# A minibinder's interface with streptococcal 5-formyltetrahydrofolate cyclo-ligase

The starting design is a 69-residue helical minibinder that lays its third helix against 5-formyltetrahydrofolate cyclo-ligase from Streptococcus. Every structure and outcome here reflects a prediction model's view of the interface, not a laboratory measurement.

Target sequence: MNLFLALCYDRGMMKKEIRQEVLNALRTMAPELKRQKDKALLADVVNSPTYQEAQVIATYLSLPTEYQTDDFIQRALSDGKIVVVPKVLAKGNMIFVAYQADNLAVSSFGILEPQSQEEIPKYAIDCLHVPGVAFNEQGFRIGYGGGYYDCYLQDYDGPTFSTIYDCQMKAFVPESHDIAVQEVYRR

Starting binder: MISKKEAVEIFLKQVSELVKKYGNKISSSTARKIAKAGKKIIGLDDNEYYQLKRMIIVLGLDVDDEDDE

Predicted starting complex, target first:
């Protein structure tokens, strides 16, 4: 009988429950284990053709529970890549701007904020590193709400990838307009 | 007079205490009202509000503008 209940839960309540389950697991992950997984995921991405062929790489400024993008960014810069990061302008409106080489800009929340106002156009981004809370086997995501990446990805033609932990893998049916990430690195 | 950063820290501490007390019994509608009150009281712009929502979701207060009843 659970198909009907699963479909009802997919309409919103399931997403909230999945999000909370994953966030609880992330908060309780041992810090040394997280550090080991982050190092392995960095190696997985750097050795990929998608990363090696890219010049302009979009990524994000991670929260403490997420894959540690600080090390990814430093590696990409040392490899001569141009790094761009998201900036939200309004509900549903997200752009990417150049990552500041000087990352002394500290947000009100202790998260580094981009200082640039100049949008890097979507067609100039060679690959896009996508965050999320939960992922399914097909590469669809449950994010933090608002659908910013699904909206952005609607007309993005380049490669997409994510770096996640095993506890972020969940079963769920995506919404009709969701965009799957093409490559998911998992540890 | 307190800075915006200090106001955000106080607000997030209050959210953390709410989650400790009520757990996941707080509806997304209530969570969204709490987040919007924080935006208004602190004076956050849209990017700052986006970051606030992500942090309060991580703390256990699930805000989802699209799925509320």
């Amino acid at each position: 009988m659970n198909l009907f209940l699963a479909l009802c839960y997919d309409r919103g309540m399931m997403k909230k429950e999945i999000r909370q389950e994953v966030l609880n697991a992330l908060r309780t992950m041992a810090p040394e284990l997280k550090r080991q997984k982050d190092k392995a995921l960095l190696a997985d991405v750097v050795n990929s053709p998608t990363y090696q062929e890219a010049q302009v790489i979009a990524t994000y400024l991670s929260l403490p529970t997420e894959y540690q993008t600080d090390d990814f960014i430093q590696r990409a810069l040392s490899d001569g890549k141009i790094v761009v990061v998201p900036k939200v302008l309004a509900k549903g409106n997200m752009i990417f701007v150049a990552y500041q080489a000087d990352n002394l800009a500290v947000s009100s929340f202790g998260i580094l904020e981009p200082q640039s106002q100049e949008e890097i156009p979507k067609y100039a981004i060679d690959c896009l590193h996508v965050p999320g809370v939960a992922f399914n086997e097909q590469g669809f995501r449950i994010g933090y709400g608002g659908g910013y990446y699904d909206c952005y990805l609607q007309d993005y033609d380049g490669p997409t990838f994510s770096t996640i932990y095993d506890c972020q893998m969940k079963a769920f049916v995506p919404e009709s307009h969701d965009i799957a990430v093409q490559e998911v690195y998992r540890r | 007079m307190i800075s915006k950063k200090e106001a955000v820290e106080i607000f997030l501490k209050q959210v953390s205490e709410l989650v400790k007390k009520y757990g996941n019994k707080i509806s997304s509608s209530t969570a969204r009202k709490i987040a919007k009150a924080g935006k208004k009281i602190i004076g956050l712009d849209d990017n700052e509000y986006y970051q606030l929502k992500r942090m309060i979701i991580v703390l256990g207060l699930d805000v989802d503008d699209e799925d509320d009843e």

A target loop presents F109 to binder residues V8, L44, E48, Q51, L52 and M55. At the beginning of helix 3, binder D46, N47 and Y50 meet the target strand carrying V88 and L89. Farther along, binder R54 and I57 rest against target Y144, and in the following loop D62 forms a salt bridge with target R19.

## Helices 1 and 3 against the target

The first mutant, I57M in helix 3, is predicted to improve binding. Methionine lies against target R19 and Y144, as isoleucine does. The gains appear elsewhere: binder M55 and V58 pack against target L63 and R27, respectively, and binder D46 hydrogen-bonds to the backbone of target A90. An unbranched, flexible side chain may let the helix settle more closely. This mutant becomes the running best.

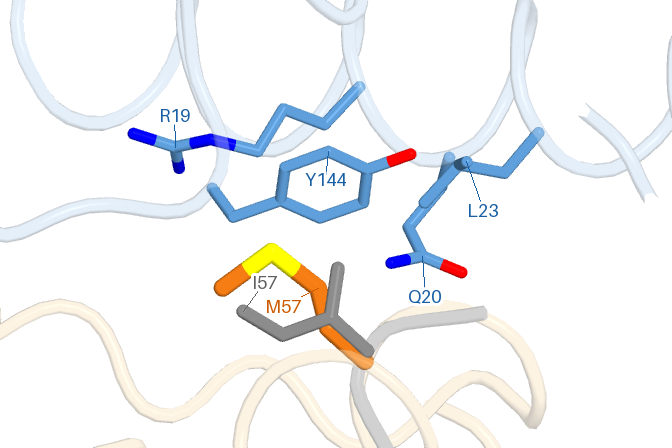
I57M, with the old side chain in gray, the new one in orange, and target R19, Q20, L23 and Y144 in blue. Here and below, any dashes link polar atoms that lie close in one sampled model; the discussion ignores those that don't recur across predictions.

With K5Y in helix 1 and Q51V in helix 3, predicted affinity is higher. Tyrosine keeps lysine's contact with target S108 and extends to F109 and G110, while valine takes over glutamine's place against F109. Added nonpolar surface may outweigh the losses, which include binder R54's salt bridge to target E66 and binder M55's contact with target L63. Both mutations are carried forward, though neither can be credited alone.

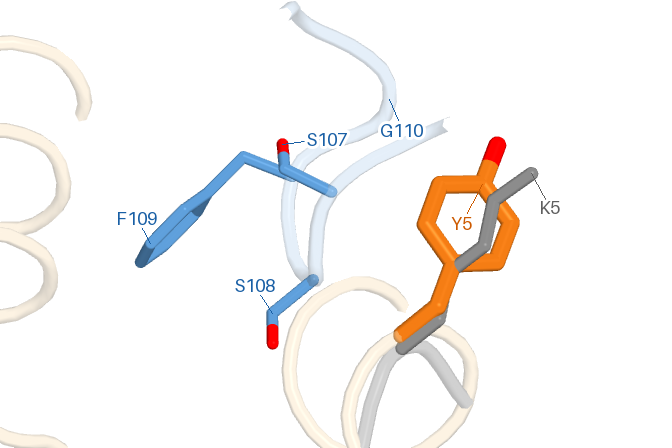
K5Y beside target S107, S108, F109 and G110.

R54K and V58E, both in helix 3, are together disfavored by the calculation. Like arginine, lysine touches target L63 and Y144, and it also pairs with E66. Glutamate exchanges valine's packing against target R27 for a backbone hydrogen bond, touches L63, and hydrogen-bonds to T65 and Y144. Binder M57 loses target L23. These contacts do not readily explain the decline, although stripping water from the new carboxylate could be costly.

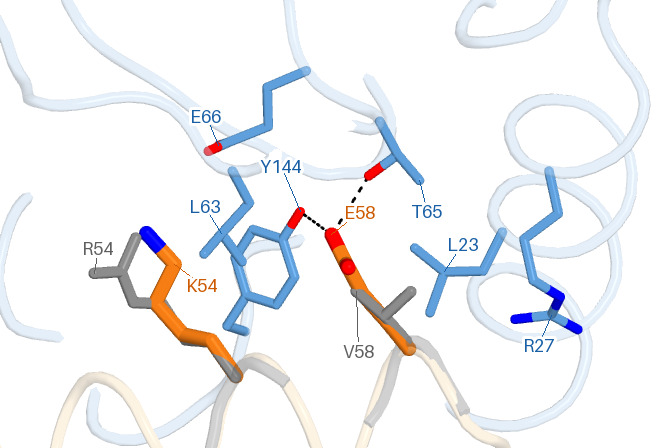
V58E and R54K among target L23, R27, L63, T65, E66 and Y144.

## Around the target's L89 strand and F109 loop

The next mutant combines L44K, in the loop before helix 3, with D46E at the start of that helix, and is expected to reduce affinity sharply. In the running best, leucine grazes target F109 and aspartate sits against target L89 and A90. The mutant cannot be placed reliably, so its contacts are unknown. A charge near the aromatic ring or a longer acid against the strand could each be responsible.

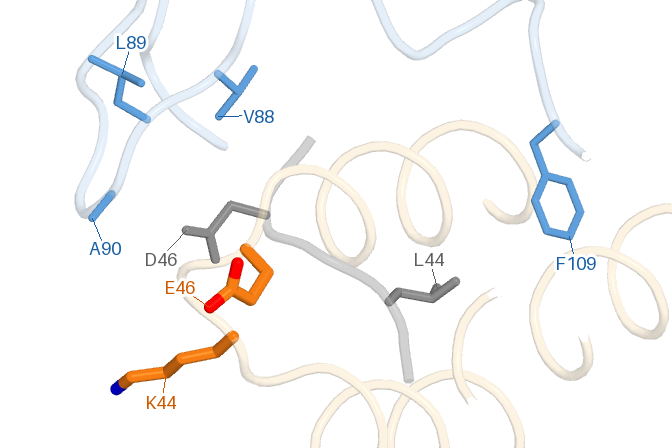
D46E and L44K with target V88, L89, A90 and F109.

For Y5H in helix 1 with V58G in helix 3, the predicted effect is negative. Histidine retains target F109 but gives up tyrosine's contacts with S108 and G110. Glycine makes a backbone hydrogen bond to target R27 but has no side chain to pack there, and it tends to destabilize helices. Either mutation could contribute, and the return of binder R54's salt bridge to target E66 does not compensate.

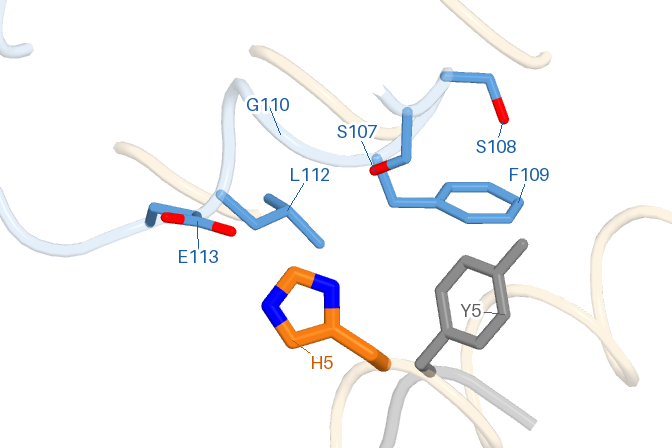
Y5H near target S107, S108, F109 and G110.

Pairing E48A with L52M in helix 3 is predicted to impair binding severely. Both original residues touch target F109, and the glutamate also hydrogen-bonds to target S108 while lying near the like charge of E113. Alanine would remove the repulsion and the hydrogen bond alike, and methionine would reshape the packing. No dependable arrangement emerges for the mutant, so the cause stays open.

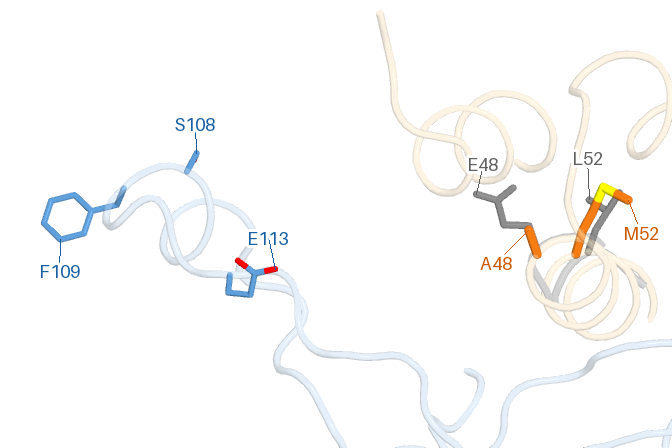
E48A and L52M with target S108, F109 and E113.

E48D in helix 3, together with D67T in the binder's tail, is strongly disfavored by the calculation. Again the binder's placement is too uncertain to interpret. Binder D67 has no consistent partner beforehand, so suspicion falls on position 48: aspartate keeps the charge but may be too short to reach target S108 and F109. That remains an inference, because neither mutation is tested alone.

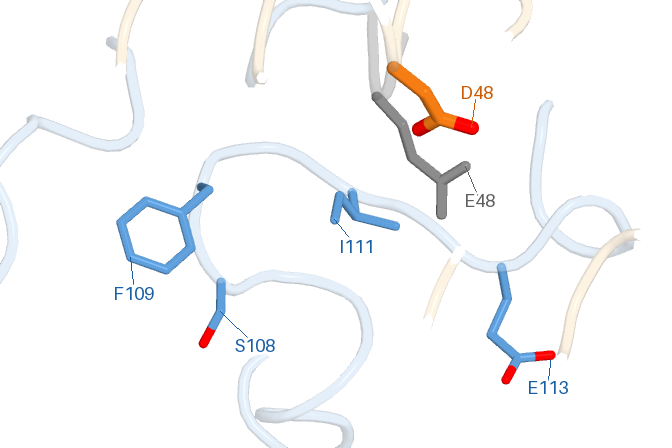
E48D with target S108, F109, I111 and E113.

## Late helix 3, the tail and helix 1

Predicted affinity is far lower with M55E and M57I in helix 3. Glutamate touches target L63 as well as methionine's partner F109, putting a charge against nonpolar surface. Isoleucine keeps target R19 and Y144 but loses L23, and binder E48 loses its hydrogen bond to target S108. Since M57I reverses the first mutation, it probably explains part of the drop, and partly burying a carboxylate may add to it.

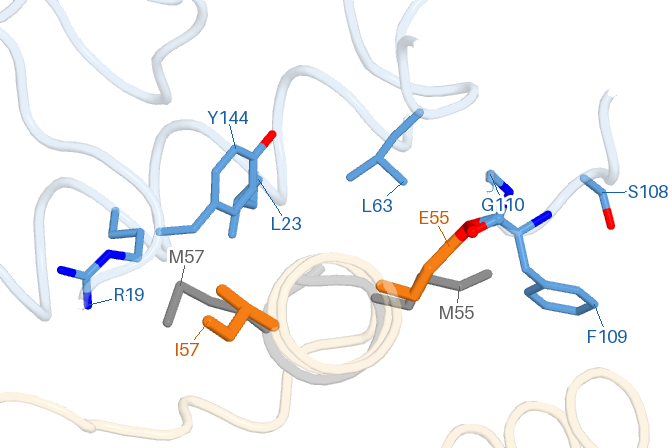
M57I and M55E among target R19, L23, L63, F109 and Y144.

The tail mutation D67L leaves predicted binding essentially unchanged. Leucine reaches target G12, whereas aspartate has no lasting contact. A small hydrophobic contact from a presumably mobile tail may be worth little, and the running best keeps D67.

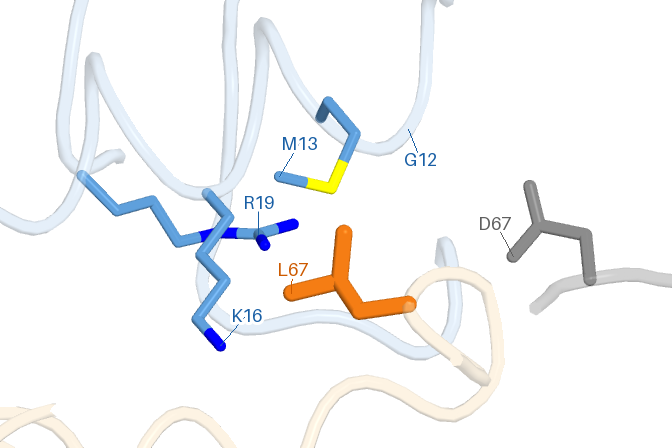
D67L near target G12, M13, K16 and R19, with the old binder laid onto the new pose.

Y5K in helix 1 plus D67E in the tail also has a roughly neutral predicted effect. Of tyrosine's target partners, lysine keeps only F109, and neither acid at position 67 engages the target consistently. The binder shifts, separating its E48 from target S108 and E113, and its V51 from target F109. The tyrosine appears dispensable, but the running best stays as it is.

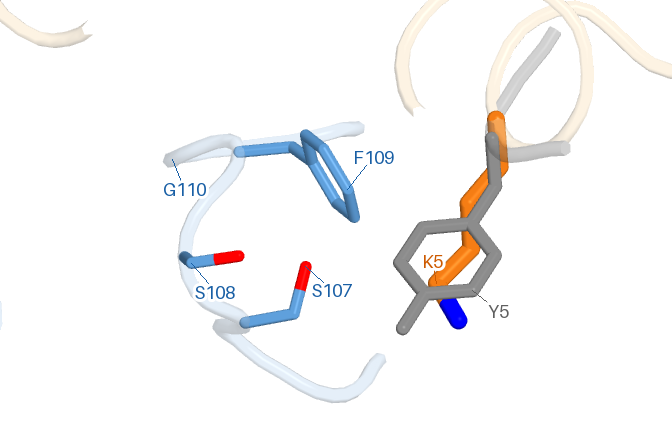
Y5K beside target S107, S108, F109 and G110.

On its own, M55G in helix 3 is expected to reduce affinity. Methionine rests against target F109, which glycine scarcely reaches. The binder moves, and its Y5 and V8 also lose F109, although its L12 gains that contact. The methionine may therefore help organize the cluster around the ring, and glycine may also loosen the helix.

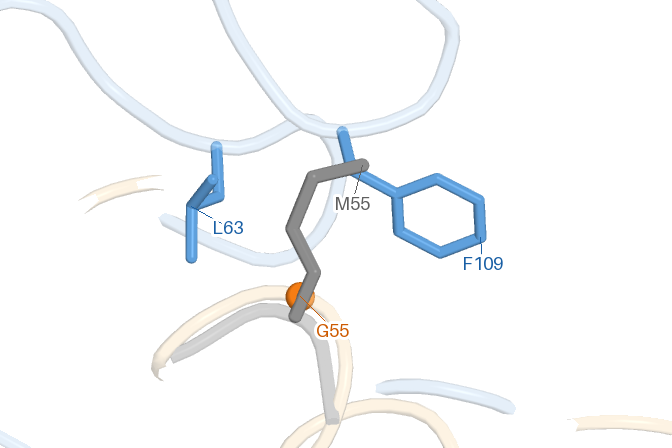
M55G beside target L63 and F109.

## The middle of helix 3 and the interface edges

V51W, in the middle of helix 3, is favored by the calculation. Valine touches only target F109, whereas tryptophan spans F109 and I111. Binder M55 also gains target L63 and P64, although binder L52 loses F109 and binder E48 loses its hydrogen bond to S108. The broad indole ring probably fills hydrophobic space that valine leaves open. This mutant becomes the running best.

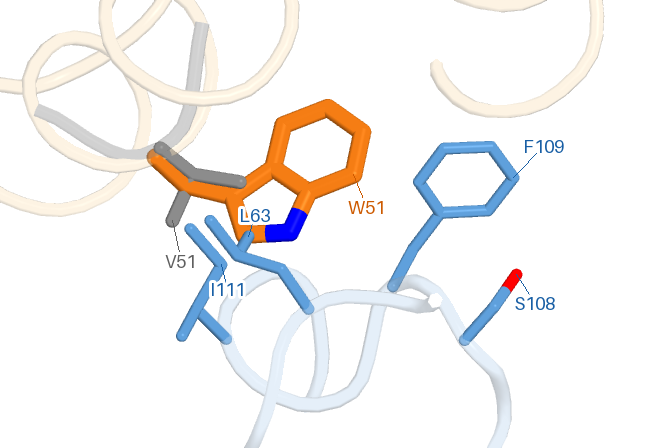
V51W among target L63, S108, F109 and I111.

For L59I at the end of helix 3 and G60D in the following loop, the predicted effect is strongly negative. Both positions only skim target R27 before and after, and aspartate also brushes Q20, so the contacts do not account for the loss. Glycines that end helices often adopt backbone angles difficult for other residues, and beta-branched isoleucine suits helices less than leucine, so the binder's own shape may suffer.

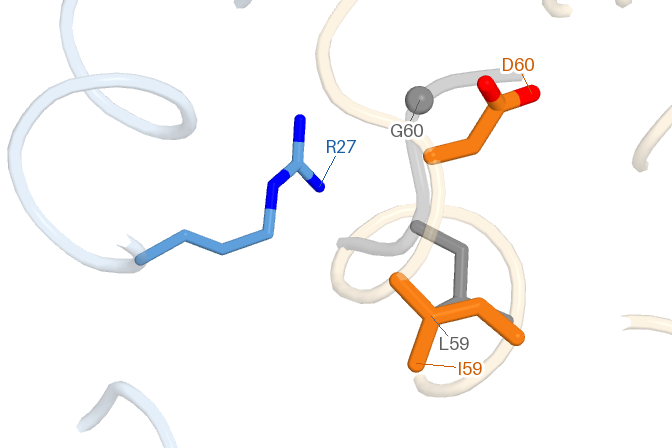
G60D and L59I beside target R27.

Combining Y5K in helix 1 with D46N in helix 3 is expected to enhance affinity. Lysine touches target S108 and G110 in place of tyrosine's S107, F109 and L112. Asparagine lies against target L89 and A90 and hydrogen-bonds to the backbone of L89, whereas aspartate bonds to that of A90. As the binder shifts, its K4 and E48 regain target S108. An amide, which can both donate and accept hydrogen bonds, may suit the strand. The earlier neutral mutant containing Y5K points toward D46N without isolating it. Both mutations are carried forward.

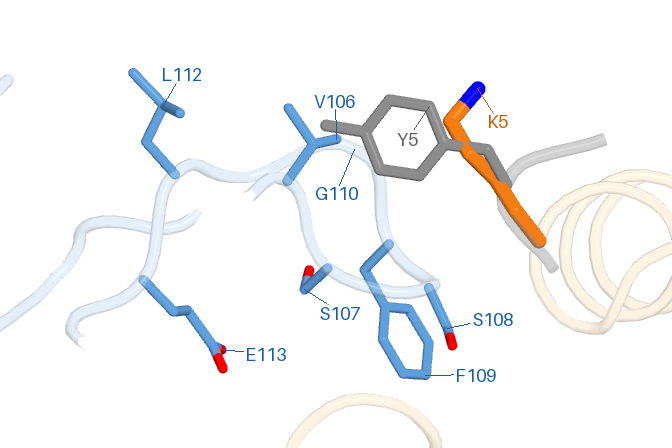
Y5K near target S107, S108, F109, G110 and L112.

V8L in helix 1 with W51N in helix 3 is predicted to impair binding. In the running best, tryptophan contacts target L61, L63, F109 and I111 and hydrogen-bonds to E113; asparagine keeps only I111. Leucine trades valine's contact with target F109 for S108, I111 and L112, and the binder repositions. Losing the indole is a plausible cause, given the V51W result, but V8L may contribute.

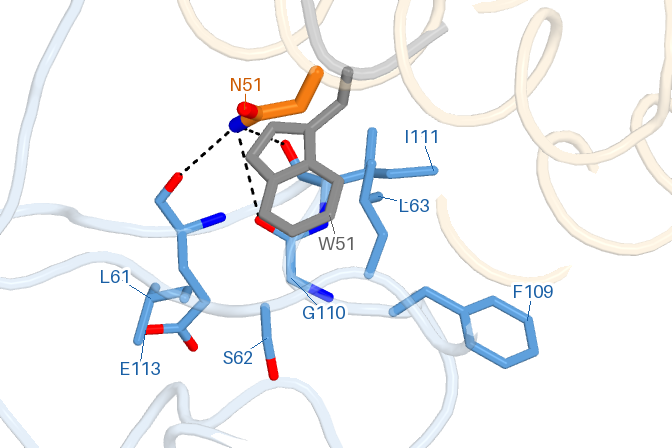
W51N among target L61, L63, F109, I111 and E113.

## The interface as a whole

The best design overall is the mutant that adds Y5K and D46N. It differs from the start by D46N, Q51W and I57M, with position 5 back at lysine. Its interface is modelled with confidence, and its predicted binding is far better than the starting design's.

Final binder: MISKKEAVEIFLKQVSELVKKYGNKISSSTARKIAKAGKKIIGLDNNEYYWLKRMIMVLGLDVDDEDDE

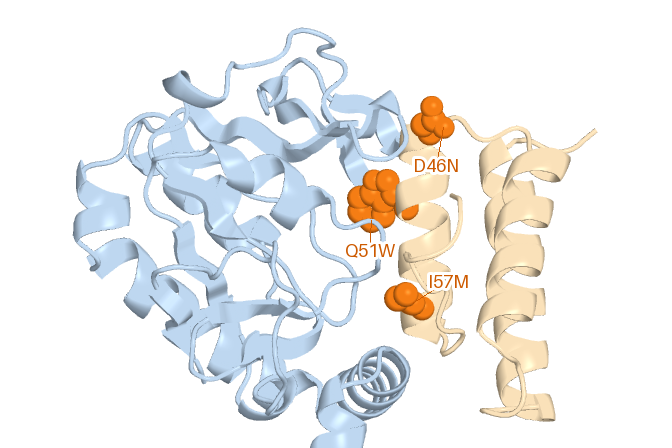
The final complex, with the target in pale blue, the binder in pale orange, and the side chains of D46N, Q51W and I57M as orange spheres.

The predictions favor a binder whose third helix covers the target's F109, I111 and L63 with large nonpolar side chains. Single mutations give the clearest evidence: tryptophan over valine at binder position 51, methionine over glycine at 55, and methionine over isoleucine at 57, against target R19 and Y144.

Paired mutations suggest, less firmly, a neutral amide at binder position 46 for the target's L89 strand, a full-length glutamate at 48 for target S108, and valine at 58. Binder N47 and Y50 against target V88, and binder D62 paired with target R19, also support the interface, though they are never varied. Binder positions 5 and 67 appear more tolerant.

The calculation disfavors mutants that put glycine into helix 3, bring charge to binder positions 44, 55 or 58, or alter L59 and G60 together. Extra polar contacts are no guarantee, since the salt bridge from binder position 54 to target E66 appears in several disfavored mutants and is absent from the final design. Close nonpolar packing along an intact helix 3 is the better guide to predicted affinity.